Scientist: The site on this discoidin domain-containing protein from Phocaeicola offers an exposed strand edge flanked by greasy and charged side chains. How can a minibinder satisfy those backbone groups and cover the nonpolar surface without stranding a charge?

The target is MFICPSRKARIKDYQPDAAYATTVRMYNPNTEAWDILYTELGGATQLEGKREGNRIVQTEINEKNIQWVFSEITATSFRWQRMVKCPDDTWETEAELFAVRR

The starting binder is MIKEILKALGVKKSNEKPEEDFDLPSPELASPKSPDVNIRKIGKNTYRVVIRKEGETEVYDMTREEVLALLAFLPGAPEVFKDRLQ

Here is the predicted structure of the unmutated complex.
Amino acid sequence: MFICPSRKARIKDYQPDAAYATTVRMYNPNTEAWDILYTELGGATQLEGKREGNRIVQTEINEKNIQWVFSEITATSFRWQRMVKCPDDTWETEAELFAVRR
Amino acid sequence: MIKEILKALGVKKSNEKPEEDFDLPSPELASPKSPDVNIRKIGKNTYRVVIRKEGETEVYDMTREEVLALLAFLPGAPEVFKDRLQ
């Protein structure tokens, strides 16, 4: 039985502890993408970031069925989703947040 | 912390405006304490480093060695990025 790993019922309540995180991004012209390192307490995640239309899609390097997607982007806000590719090739939102600059 | 590191390195702040943020929004928008360091090569030995934290944006034009010195203070960053600065 193939079950998509998800705790979707609690997605809106989950927030990373961004107070202890740092993102480093460097443009890579050879891949025409951004090399990204996100560090936080307890771990680090490497991603490759690309603009896709009005979205920015960051794909984890070591787990390509996981993407961090920025969408609904304005000068002061965006939607962020951690998305997981399920065995049936559909993408499901595992976690999301909405950010507003103030 | 990052500003103190840049001051210790003697890096001069640039008056250039950063590019439009639409290309790569920062988690800093959701958590002002979480800095975002965006690095782009703009010349032979010149890298533009855009730092966002607590609603502020600062731009620095740095040499390869200055970028490496900054990355040394960021956990895991030298191993990921040092070969990209060649």

Colleague: Its first strand pairs with target Thr23, Arg25 and Tyr27, while a long loop and the third helix cover nearby surfaces. All the structures and binding changes here are computed, not measured.

Scientist: Is there any binding benefit from Arg84→Leu in the binder?

Colleague: No benefit and no harm is predicted. On the third helix, arginine forms a salt bridge with target Asp35 and hydrogen-bonds to the Tyr27 backbone. Leucine trades those bonds for packing against Met26 and Asp35, which may compensate.

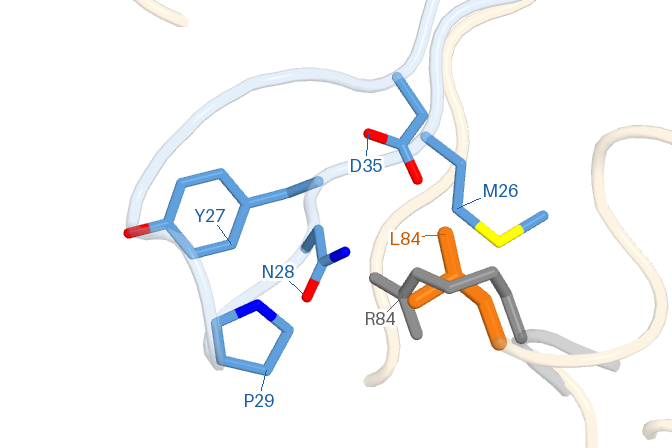
Arg84→Leu near target Met26, Tyr27 and Asp35, with the old side chain gray, the new one orange and target residues blue. In every panel, a dashed line is a polar contact in that particular model; the discussion ignores those that don't recur across predictions.

Scientist: What does Arg84→Val do to binding?

Colleague: Nothing notable in the model. Valine also gives up the polar bonds and rests against target Met26 and Asn28, so the salt bridge looks dispensable. We keep the starting design.

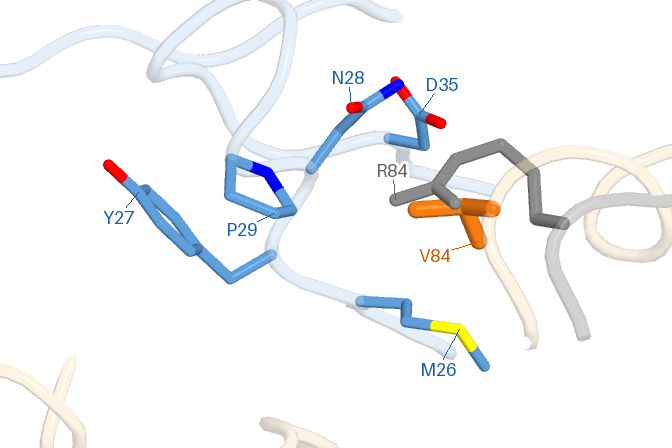
Arg84→Val near target Met26, Asn28 and Asp35.

Scientist: Suppose I claim that Ser31→Ile with Pro75→Met makes a better binder. Do you agree?

Colleague: I disagree; it's predicted to bind worse. Both are loop positions. Methionine settles against target Val24, Leu37 and Thr39, but isoleucine loses serine's contact with Ala18, and binder Ser34 loses its hydrogen bonds. Either mutation could be responsible.

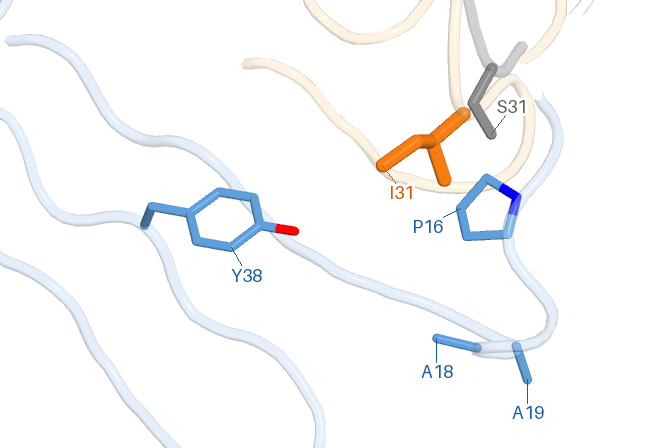
Ser31→Ile near target Ala18, Ala19 and Tyr38.

Scientist: Is Asp21→Tyr likely to strengthen binding?

Colleague: No, it's predicted to be neutral. This loop aspartate has no lasting contact with the target, and tyrosine only grazes Trp34, probably burying too little surface to matter.

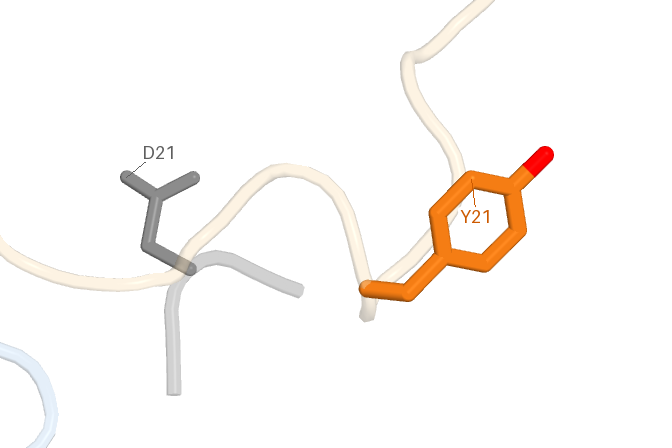
Asp21→Tyr, with the old binder overlaid on the new pose and no target residue near enough to draw.

Scientist: Would you label Ser34→Glu with Phe81→Leu beneficial, detrimental or neutral?

Colleague: Detrimental, by prediction. At the start of the first strand, glutamate loses serine's hydrogen bonds to the backbone of target Ala18 and Ala19. On the third helix, phenylalanine spans target Val24, Met26, Asp35 and Leu37, whereas leucine reaches only Val24. That lost coverage is a plausible cause, though the mutations aren't separated.

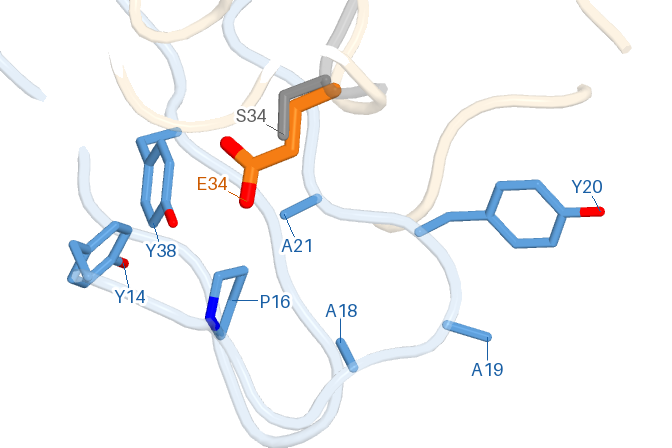
Ser34→Glu near target Ala18, Ala19 and Ala21.

Scientist: With Ala77→Leu, is binding tightened or loosened?

Colleague: Loosened, by the look of the model. Either residue at this third-helix position just brushes target Leu37, so the bulk adds no packing. The binder's contacts with target Ala19 slip, but the cause is unclear.

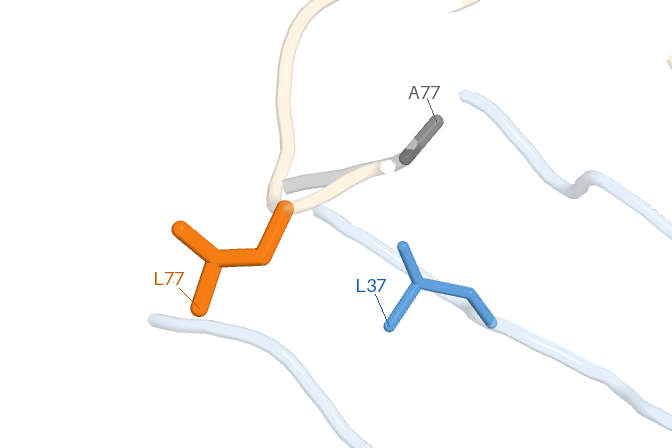
Ala77→Leu near target Leu37.

Scientist: Any benefit from Ser34→Gly?

Colleague: Yes, a predicted benefit, making this mutant the best design so far. Glycine gives up serine's hydrogen bonds and only skims target Tyr20 and Ala21, while binder Pro27 gains contact with Phe70. Those contacts hardly explain the gain; perhaps glycine lets the backbone turn more easily into the strand.

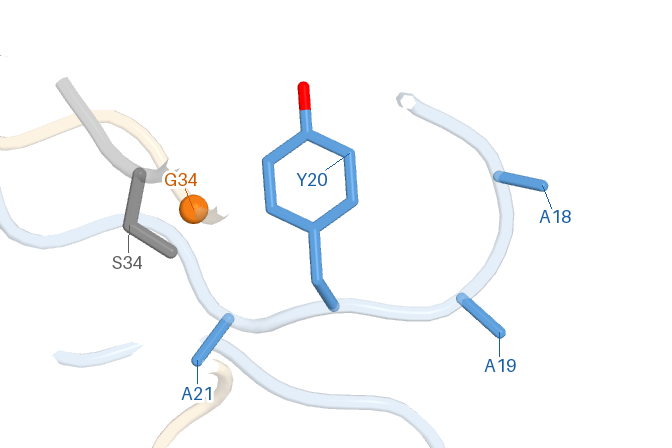
Ser34→Gly near target Ala18, Ala19, Tyr20 and Ala21.

Scientist: On that background, what do Pro25→Glu and Ser31→Thr do together?

Colleague: Predicted binding holds steady, so neither is kept. In the long loop, glutamate swaps proline's packing on target Phe78 for packing and a hydrogen bond with Trp34, possibly an even trade. Threonine makes no stable contact where serine made only faint ones.

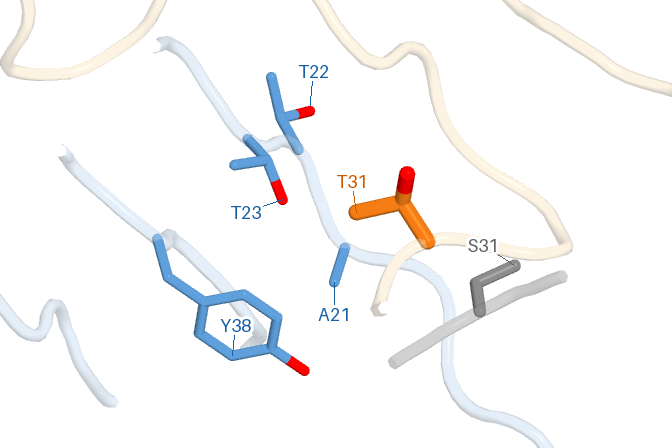
Ser31→Thr near target Ala21, Thr22 and Thr23, with the old binder overlaid on the new pose.

Scientist: My next claim is that Pro35→Val with Arg40→Lys beats the best design so far.

Colleague: I agree; it's predicted to bind better, and both mutations carry forward. Both lie in the first strand. Proline's backbone bonds to target Thr23, while valine's bonds to Ala21 as well, using an amide hydrogen that proline lacks. Lysine lies against target Tyr27 as arginine did. The longer pairing is an appealing explanation, but neither mutation is tested alone.

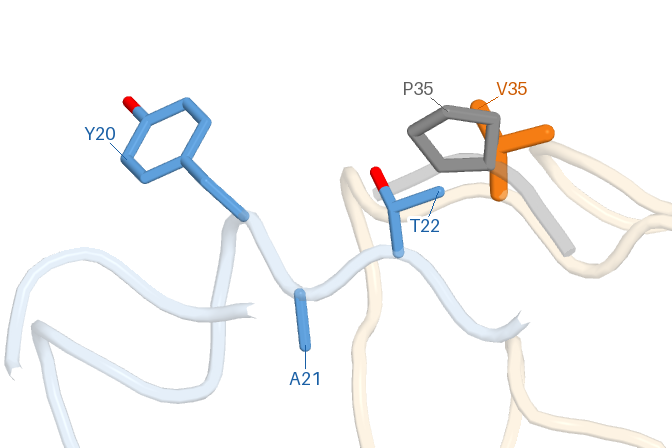
Pro35→Val near target Tyr20, Ala21 and Thr22.

Scientist: Is Val80→Phe likely to strengthen binding?

Colleague: No, the model says it weakens it. From the third helix, valine touches target Leu37 and Gln46, and phenylalanine adds Asp35, Ile36 and Ile61. But binder Phe81 loses Ile36, and binder Asn38 loses its hydrogen bond to Arg25. The ring may crowd an already good fit.

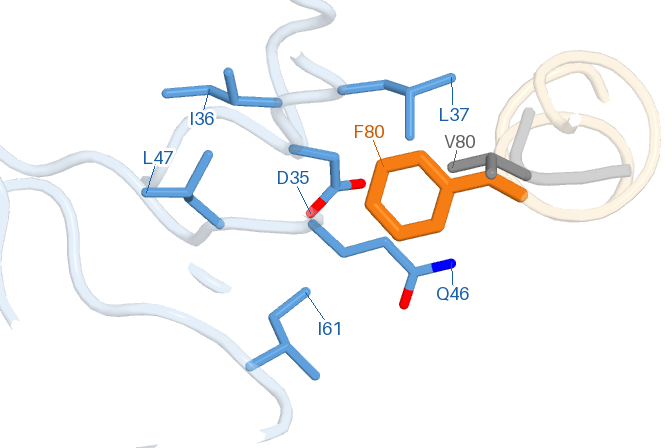
Val80→Phe near target Asp35, Ile36, Leu37, Gln46 and Ile61.

Scientist: Which label suits Ser31→Ala?

Colleague: Neutral, as computed, so serine stays. In this design it hydrogen-bonds to the backbone of target Ala18, which alanine merely grazes. A bond in an exposed loop may be worth little, since water can replace it.

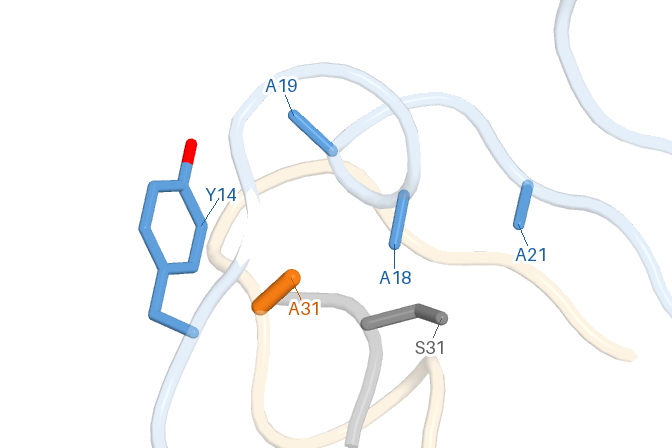
Ser31→Ala near target Ala18 and Ala19.

Scientist: Does Lys33→Gly tighten or loosen binding?

Colleague: It tightens it in the prediction, giving a new best design so far. This loop lysine bonds to the backbone of target Ala19 and both hydrogen-bonds to and leans on Tyr20. Glycine makes only glancing contact, yet binder Pro27 now meets target Phe78, Glu28 meets Ala21, and Ser31 packs against Ala18. I infer that the freer backbone lets the loop settle differently.

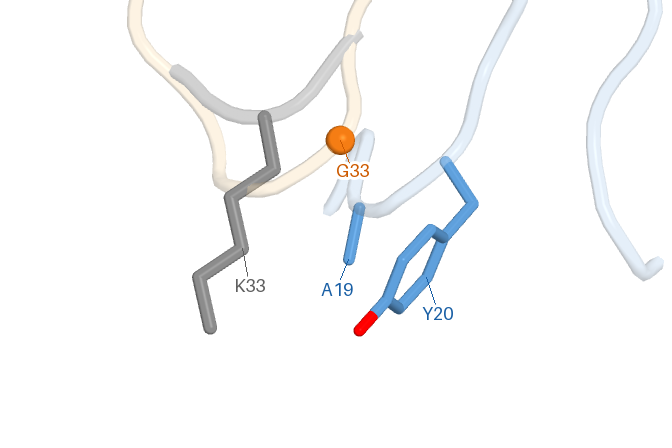
Lys33→Gly near target Ala19 and Tyr20.

Scientist: Any benefit from Gly33→Trp with Phe81→Ile?

Colleague: None. The pair is a large predicted liability. Tryptophan rests on target Tyr20, but binder Pro32 loses its backbone bond to that residue. Isoleucine keeps only Met26 from phenylalanine's patch, abandoning Val24, Asp35, Ile36 and Leu37. Loop and helix both suffer, so I can't divide the blame.

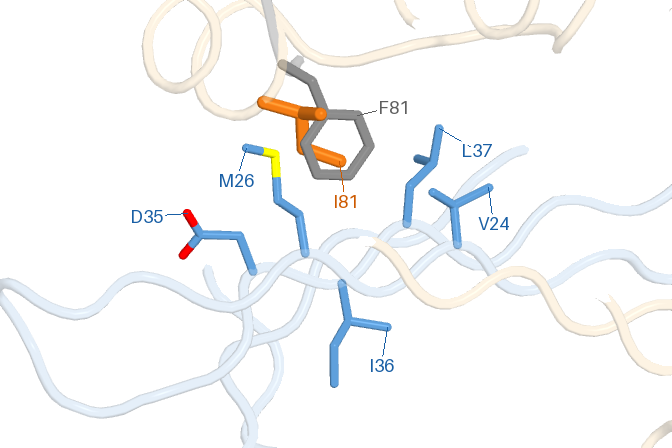
Phe81→Ile near target Val24, Met26, Asp35, Ile36 and Leu37.

Scientist: What does Lys40→Ile do?

Colleague: It weakens predicted binding. Both side chains reach from the first strand to target Tyr27, so the direct contact doesn't explain it. Farther off, binder Ser26 loses its hydrogen bond to target Arg25, and Pro27 leaves Phe78.

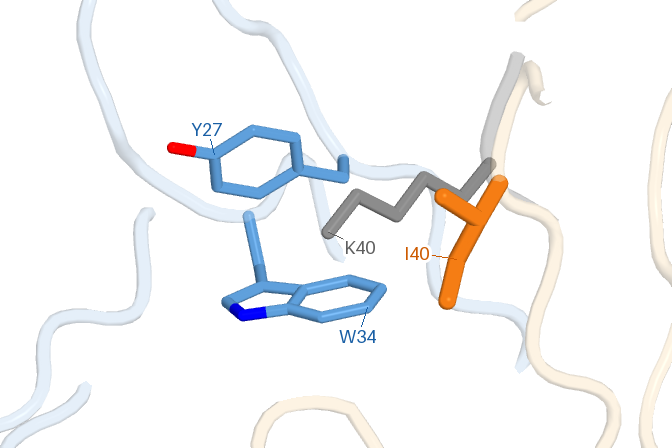
Lys40→Ile near target Tyr27 and Trp34.

Scientist: Say I claim Pro32→Asp improves on the best design so far.

Colleague: I disagree; the model has it binding worse. This loop proline makes a backbone hydrogen bond with target Tyr20, while aspartate holds no steady contact. Proline's rigid ring may position the backbone for that bond.

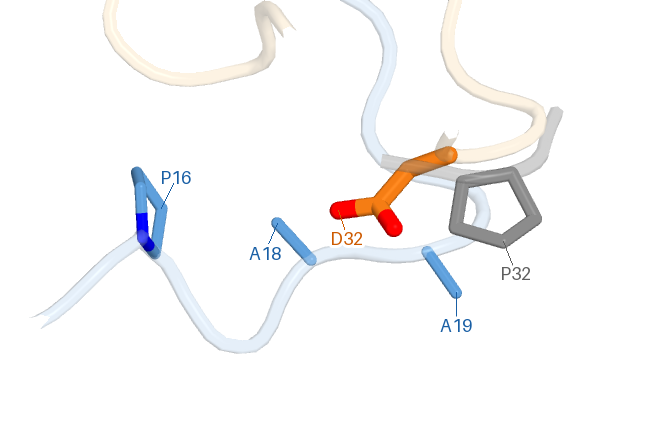
Pro32→Asp near target Pro16, Ala18 and Ala19.

Scientist: Is Lys40→Leu likely to strengthen binding?

Colleague: No, weaker binding is expected. Leucine still touches target Tyr27, but binder Pro27 again leaves Phe78, and Pro32 loses Tyr20. With isoleucine also worse, this position may prefer a long, flexible, charged side chain to a branched hydrocarbon.

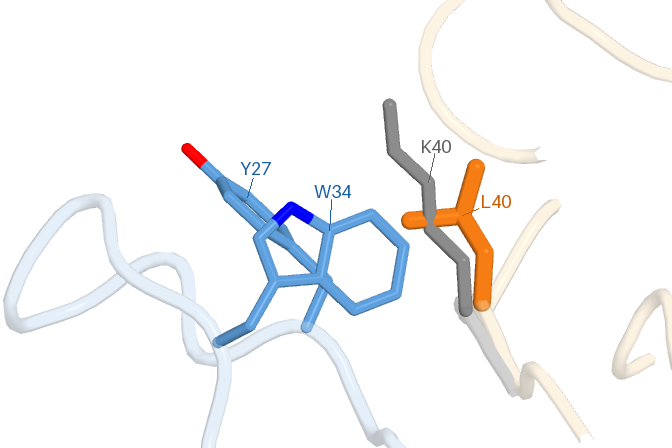
Lys40→Leu near target Tyr27 and Trp34.

Scientist: How would you label Gly34→Ser?

Colleague: Detrimental, according to the model. Serine only brushes target Ala19, Tyr20 and Ala21, without regaining its original hydrogen bonds. Binder Asp23 loses its salt bridge to target Arg101, and Pro27 loses Phe78. That fits a need for glycine's freedom where loop meets strand.

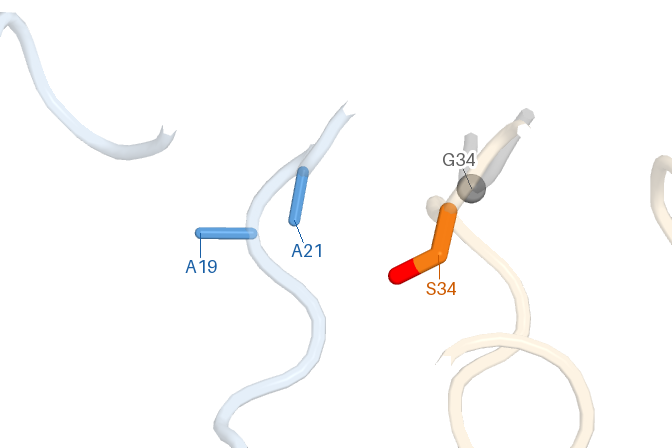
Gly34→Ser near target Ala19 and Ala21.

Scientist: And with Pro32→His, is binding tightened or loosened?

Colleague: Loosened, going by the prediction. Like aspartate, histidine drops the backbone bond to target Tyr20, and the loop's contacts with Phe78 and Ala18 disappear. Such different replacements faring alike suggests that proline's shape is what matters.

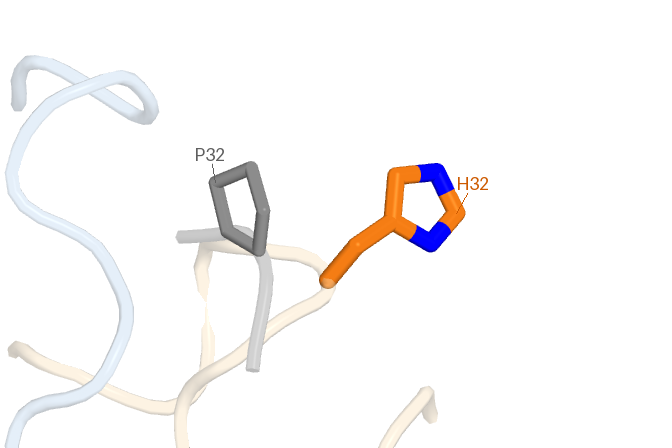
Pro32→His, with no target residue near enough to draw.

Scientist: Which design comes out best overall?

Colleague: The one combining Lys33→Gly, Ser34→Gly, Pro35→Val and Arg40→Lys. It's predicted to bind far better than the start, with a confidently modelled interface.

Its sequence is MIKEILKALGVKKSNEKPEEDFDLPSPELASPGGVDVNIKKIGKNTYRVVIRKEGETEVYDMTREEVLALLAFLPGAPEVFKDRLQ

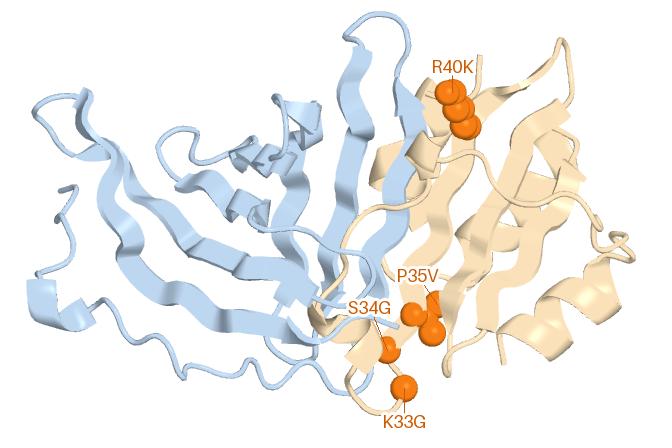
The final complex, with the target pale blue, the binder pale orange and the side chains that differ from the start as orange spheres.

Scientist: So what does this target want from a binder?

Colleague: The predictions favor a strand in which binder Val35, Val37 and Ile39 pair with the target backbone from Ala21 to Tyr27. Binder Asp36 and Asn38 offer polar partners to target Arg25, and Lys40 lies against Tyr27. Leading into that strand, they favor a rigid Pro32 followed by glycines at 33 and 34.

On either side, the modelled interface relies on nonpolar cover. Binder Leu24, Pro25 and Pro27 meet the aromatic surface of target Trp34, Phe70, Phe78 and Trp80, with binder Asp23 pairing with Arg101 nearby. On the helix, a compact Val80 sits beside Phe81, whose ring covers target Val24, Met26 and Leu37. The case for that ring rests on double mutants only.

Binder positions 21 and 84 look tolerant, and 31 accepts small residues. The predictions argue against extra bulk at 77 or 80, branched hydrocarbons at 40, and replacing the proline or glycines that lead into the strand.